Interviewer: Our subject is a surface on riboflavin kinase from Candida viswanathii, made of a largely hydrophobic helix face, neighbouring strands and polar loops. A 63-residue minibinder covers it.

The target is: MTVQPENEGITFPIKQGSSIIAGFGRGSSELGIPTANVPINESLNKLSTGIYYGWCRLIPVTTQCDEIRKRVDGKEVLFNHGNNLTTDEVRVLPMVMSIGWNPYYHNKDKTAEVHIIHKFNKNFYGSKIEYVVLGYIRPELNFNSVDELIETINGDIKYAKEKLESDEKQGSEYF

The starting binder is: MSEEEERRKKVEEIEDILEDALEDEDILEEVDVDELVKELAENKIVLTYRNRLRFMEVFQLKR

What kind of evidence do we have?

Designer: Every structure is computed, and every judgement about binding is derived from those predictions rather than measured. Each variant is made from the current lead, initially the starting binder, and compared with it.

Interviewer: We begin with Met56→Phe/Phe59→Leu in the binder's fourth helix. Met56 rests on target Ile150 and Ile153, and Phe59 on target Val146 and Ile150.

Designer: The predicted effect is negative. Both keep their partners, and Phe56 adds target Asn154, but the binder shifts. Its Glu57 gains a hydrogen bond, while Tyr49 and Arg50 each lose one. Redistributing bulk may unseat the helix.

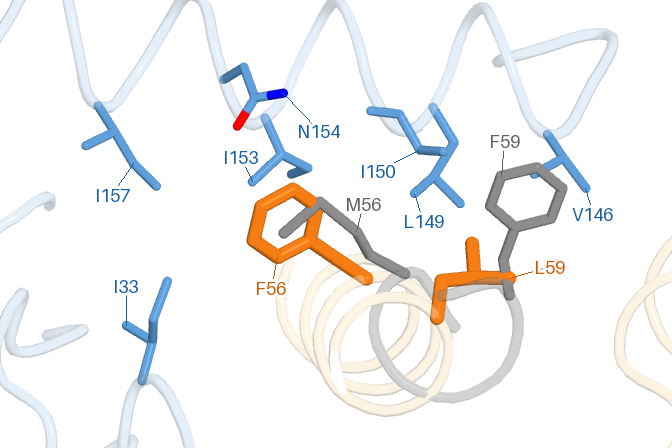
Met56→Phe/Phe59→Leu near target Ile150 and Ile153, with old side chains gray, new ones orange and target residues blue. The close-ups each come from a single predicted structure, whose polar contacts are dashed; the text follows the consensus of the predictions, so the two can differ.

Interviewer: What about Glu19→Arg/Ile45→Met? Glu19, in the first helix, forms a salt bridge with target Arg71, and the loop residue Ile45 grazes target Asn142.

Designer: This is predicted to destabilize the complex greatly, and no reliable binding arrangement emerges. Placing arginine opposite arginine could turn attraction into repulsion, although the methionine may contribute.

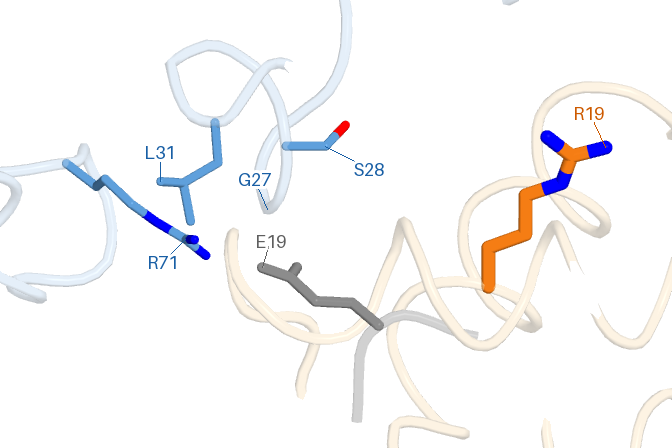
Glu19→Arg, overlaid on the lead's pose, near target Arg71.

Interviewer: Take Asp16→Lys/Tyr49→Leu. Asp16 pairs with target Arg26. Tyr49, in the fourth helix, nestles among target Ile51, Val96, Ser98, His115 and Ile153, hydrogen bonding to Asp156 and, through its backbone, to Glu113.

Designer: The pair is predicted to be strongly deleterious. Lys16 finds no lasting partner. Leu49 keeps the backbone bond but no longer reaches target Ile51, Val96, Ile153 or Asp156. Both the lost salt bridge and the underfilled pocket could matter.

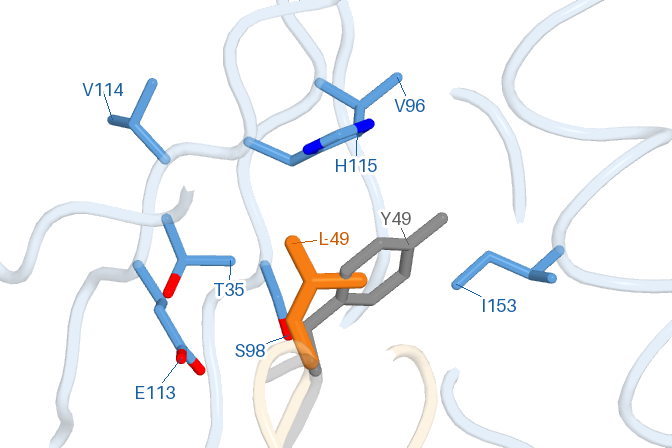
Tyr49→Leu beside target Ser98, Glu113 and His115.

Interviewer: And Glu15→Asp/Val46→Ile? Glu15 hydrogen bonds to target Tyr104, while Val46, in the loop, skims target Glu140 and Asn142.

Designer: These are predicted to destabilize the complex. Ile46 stays just as peripheral, and Asp15 loses the hydrogen bond. Aspartate is one carbon shorter, so reach may be the problem, though the mutations aren't separated.

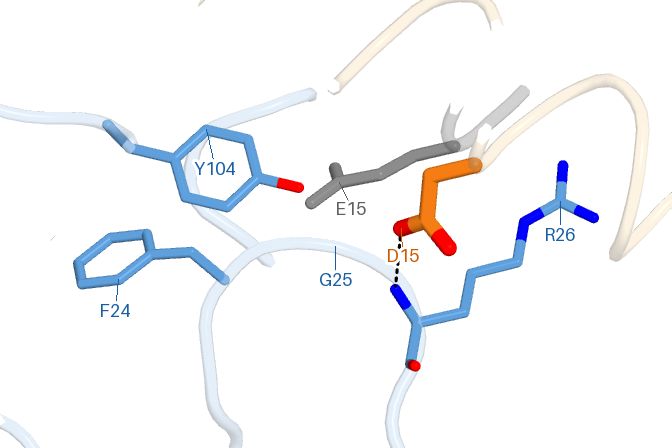
Glu15→Asp near target Gly25, Arg26 and Tyr104.

Interviewer: How does Glu23→Lys/Val33→Glu fare? Glu23 only brushes target Lys75, and Val33, in the third helix, leans on target Val146.

Designer: It is predicted to be neutral. Lys23 forms a salt bridge with target Glu30, but Glu33 makes little contact with Val146, and binder Glu19 loses its bridge to target Arg71. Gains and losses may cancel.

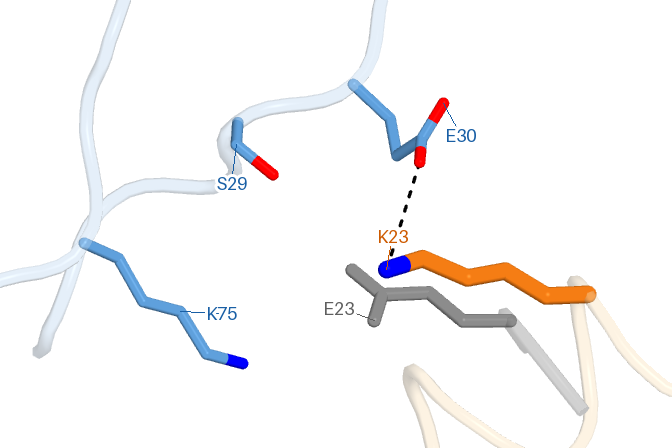
Glu23→Lys with target Ser29, Glu30 and Lys75.

Interviewer: Consider Arg50→Ala/Leu53→Arg, in the fourth helix. Arg50 hydrogen bonds to target Thr35 and Asn37 and holds Glu113 by a salt bridge and a backbone bond. Leu53 lies against target His115.

Designer: The predicted effect is heavily negative, and the binder cannot be placed with confidence. Alanine cannot sustain that side-chain network, and arginine at 53 puts charge where a nonpolar contact was. Either could be responsible.

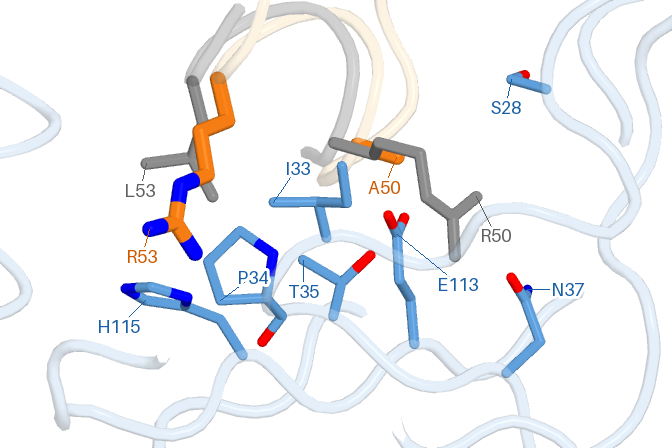
Arg50→Ala/Leu53→Arg, overlaid on the lead's pose, near target Thr35, Asn37, Glu113 and His115.

Interviewer: What happens with Glu23→Pro/Arg52→Ala? Glu23 has its faint contact with target Lys75. Arg52, in the fourth helix, lies across target Phe143, Leu149 and Ile153, bonds to the Leu141 backbone and sits near the like-charged Arg138.

Designer: The variant is predicted to be highly deleterious. Pro23 has no stable contact, and Ala52 retains only target Leu149. Alanine probably leaves the hydrophobic patch underfilled, while proline may disturb the first helix.

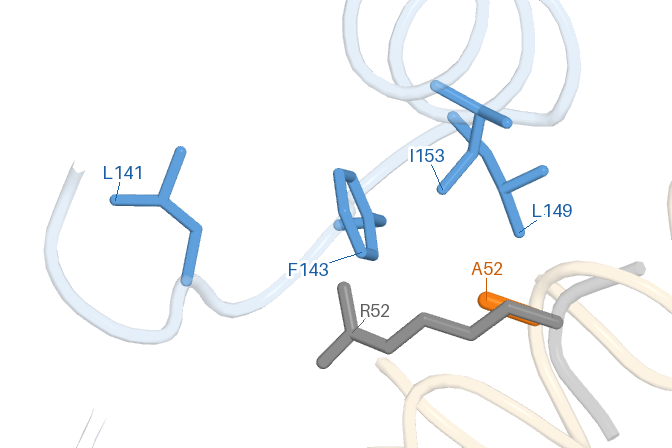
Arg52→Ala facing target Phe143, Leu149 and Ile153.

Interviewer: Now Val37→Ser/Leu47→Lys. Val37, in the third helix, sits against target Asn144, Ser145 and Val146. Leu47, in the loop, lightly touches target Phe143.

Designer: They are predicted to destabilize the complex severely, leaving its arrangement uncertain. Both replace nonpolar side chains with polar ones near hydrophobic target residues, which could weaken the interface or the binder's own fold.

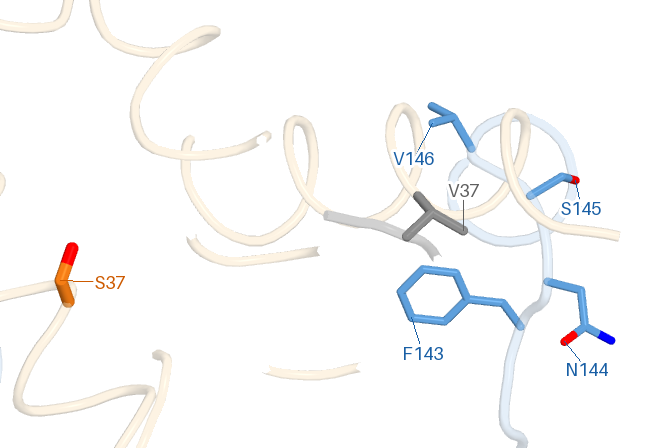
Val37→Ser, overlaid on the lead's pose, beside target Asn144, Ser145 and Val146.

Interviewer: What does Thr48→Ser do? This loop threonine contacts target Pro103.

Designer: The predicted effect is neutral. Ser48 leaves Pro103 and just grazes target Glu113, while binder Arg52 trades its bond to target Leu141 for a salt bridge with Glu140. The threonine's methyl group seems dispensable.

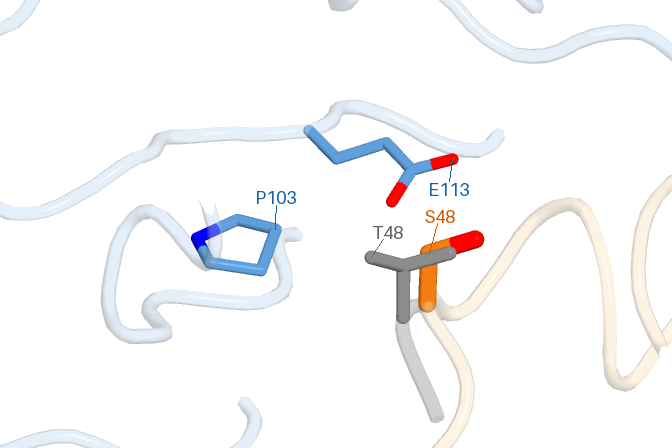
Thr48→Ser with target Pro103 and Glu113.

Interviewer: And Glu23→Asp, shortening the residue that brushes target Lys75?

Designer: That is predicted to leave stability about the same. Asp23 has no consistent target contact, suggesting that the original one contributes little.

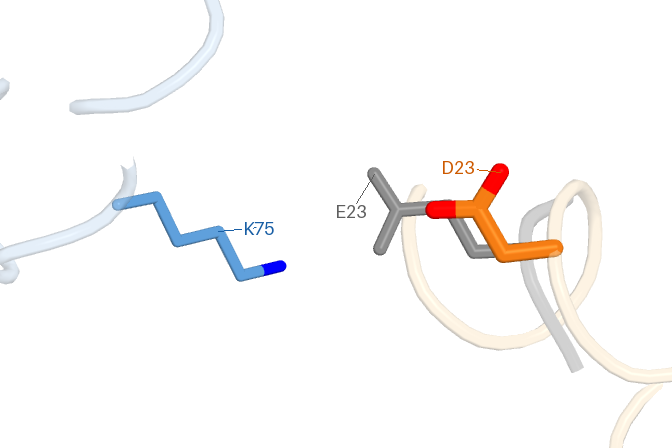
Glu23→Asp near target Lys75.

Interviewer: How about Glu15→Lys, at the position that hydrogen bonds to target Tyr104?

Designer: On its own it is predicted to be severely deleterious, with no dependable placement of the binder. Lysine cannot accept a hydrogen bond and brings positive charge near target Arg26. Together with the aspartate variant, this suggests that both charge and length count here.

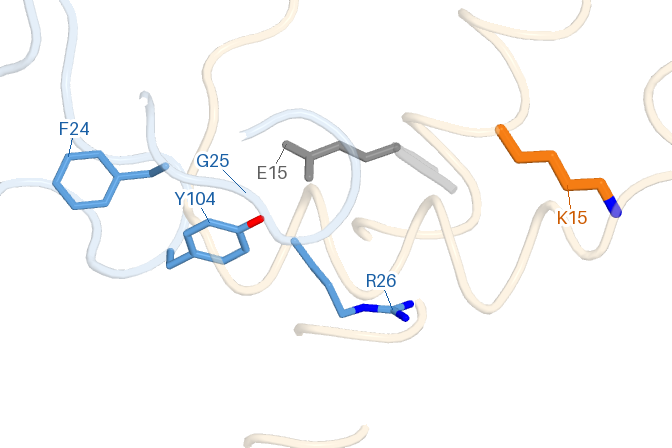
Glu15→Lys, overlaid on the lead's pose, near target Arg26 and Tyr104.

Interviewer: Take Leu47→Pro/Arg54→Leu. Leu47 has only marginal contact with target Phe143, as does Arg54, in the fourth helix, with target Ser28 and Leu31.

Designer: The pair is predicted to be neutral. Pro47 settles against target Phe143 and Leu54 against Ile33, and binder Asp16 gains a salt bridge to target Arg71. However, binder Arg50 and Arg52 each lose a hydrogen bond, perhaps offsetting the gains.

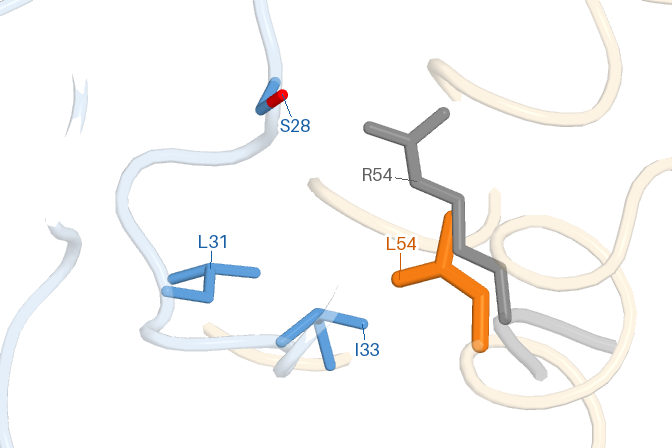
Arg54→Leu near target Ser28, Leu31 and Ile33.

Interviewer: What about Asp34→Glu/Arg52→Leu? Asp34, in the third helix, skims target Val146. Arg52 covers target Phe143, Leu149 and Ile153 and bonds to Leu141, close to Arg138.

Designer: This is predicted to stabilize the complex, and it becomes the current lead. Glu34 now rests on Val146. Leu52 gives up the hydrogen bond but, unlike alanine, keeps all three hydrophobic partners, with no charge to repel Arg138. In the binder's loop, Ile45 gains a backbone bond to target Asn142 and Val46 meets Glu140. Leucine plausibly suits this patch, but neither mutation can claim the credit alone.

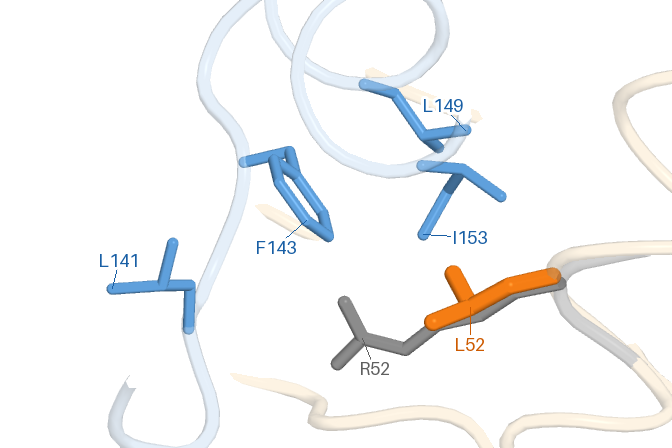
Arg52→Leu facing target Phe143, Leu149 and Ile153.

Interviewer: Then Ile45→Val, where the backbone now bonds to target Asn142?

Designer: The predicted effect is negative. Val45 makes only glancing contact with Asn142, and the bond is gone. Since that bond uses the backbone, isoleucine's extra bulk may help by positioning the loop.

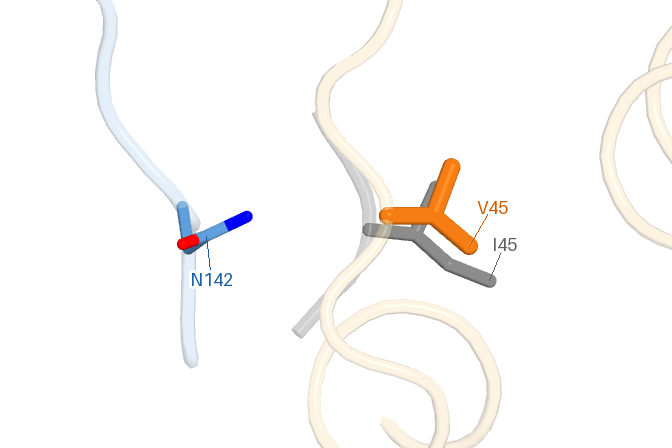
Ile45→Val beside target Asn142.

Interviewer: Consider Glu12→Gln/Phe55→Tyr. Glu12, in the first helix, lies against target Tyr104. Phe55, in the fourth, contacts target Val146 and Leu149.

Designer: Despite looking conservative, they are predicted to destabilize the complex greatly. Gln12 gains a hydrogen bond to Tyr104, while Tyr55 keeps Leu149 but loses Val146. A hydroxyl may fit poorly in these nonpolar surroundings, though losing the charge at 12 could also matter.

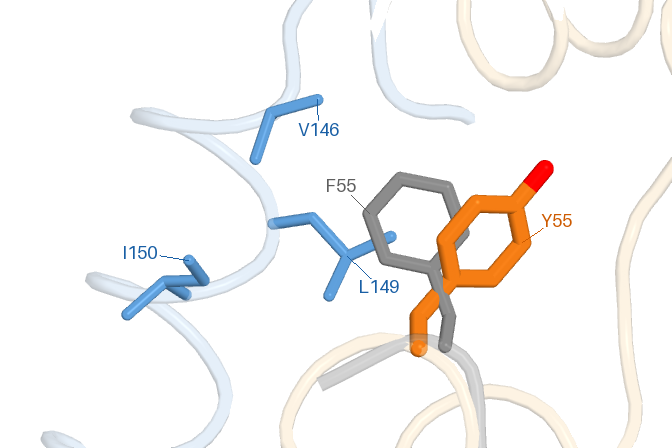
Phe55→Tyr near target Val146, Leu149 and Ile150.

Interviewer: How does Met56→Arg fare, in place of the methionine on target Ile150 and Ile153?

Designer: It is predicted to be beneficial and is carried into the current lead. Arg56 keeps both contacts and adds a hydrogen bond to target Asn154. Its flexible stem probably covers the isoleucines while its tip reaches the polar rim. The earlier phenylalanine touches Asn154 but cannot form that bond.

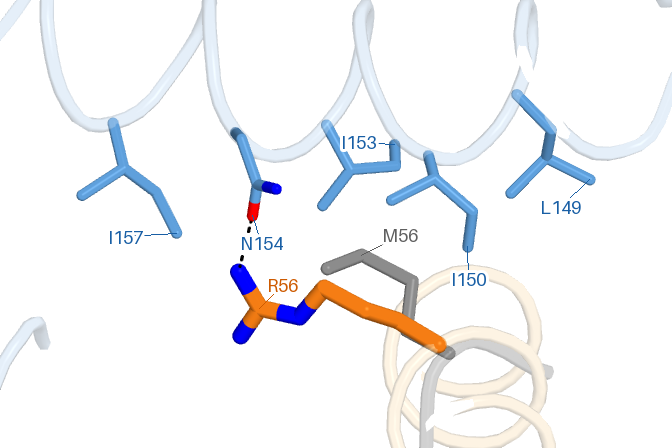
Met56→Arg with target Ile150, Ile153 and Asn154.

Interviewer: And Arg7→Lys/Leu40→Val? Arg7, in the first helix, has no persistent target contact. Leu40, in the third, makes a backbone hydrogen bond to target Asn142.

Designer: The predicted effect is strongly negative, with no trustworthy model of the complex. Valine is shorter and less suited to helices, so it might displace that backbone. The contacts don't settle the cause, and Lys7 cannot be excluded.

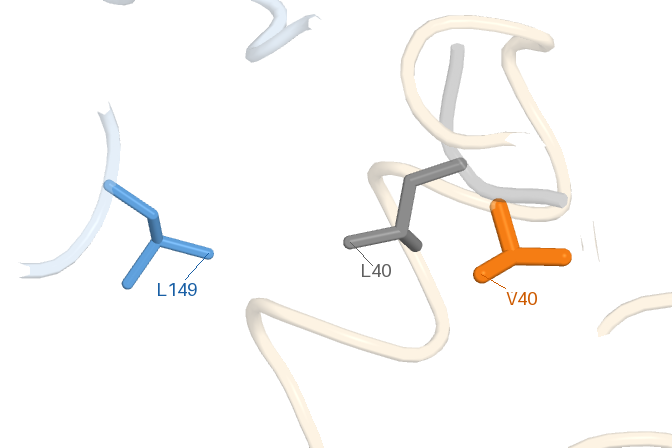
Leu40→Val, overlaid on the lead's pose, with target Leu149.

Interviewer: Which design comes out best overall?

Designer: The one carrying Asp34→Glu/Arg52→Leu/Met56→Arg. Its interface is confidently modelled, and its predicted effect relative to the start is strongly positive.

Its sequence is: MSEEEERRKKVEEIEDILEDALEDEDILEEVDVEELVKELAENKIVLTYRNLLRFREVFQLKR

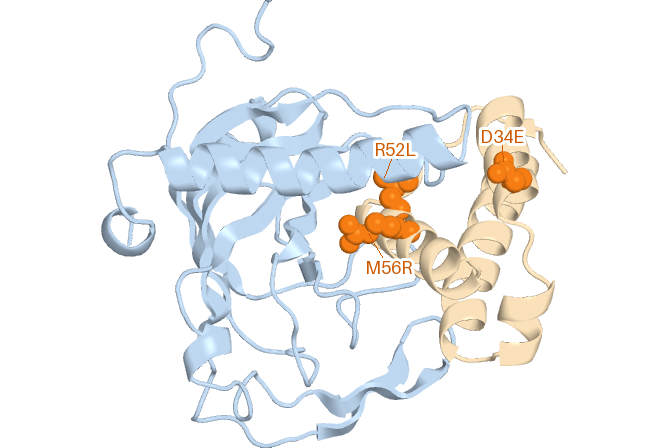
The whole final complex, with the target pale blue, the binder pale orange and side chains that differ from the start as orange spheres.

Interviewer: So what does this target want from a binder?

Designer: The predictions favor nonpolar cover over target Phe143, Val146, Leu149, Ile150 and Ile153, supplied by the binder's Val37, Leu52, Phe55 and Phe59. At the edge of that patch they favor long side chains: Glu34 on target Val146, and Arg56 reaching target Asn154.

Against the target's strands, they favor binder Tyr49 filling its pocket and bonding to Asp156, Arg50 engaging Thr35, Asn37 and Glu113, and Leu53 on His115. Binder Leu40 and Ile45 appear to position backbone bonds to target Asn142. The first helix is best kept acidic at 15, 16 and 19, facing the region of target Arg26, Arg71 and Tyr104, while binder positions 23 and 48 tolerate modest changes.

The predictions argue against reversing those acidic charges, shrinking side chains at 40, 45, 49, 50 or 52, and adding polar groups at 37 or 55. Much of this rests on paired mutations, so the firmest predicted preferences are glutamate over lysine at 15, isoleucine over valine at 45 and arginine over methionine at 56.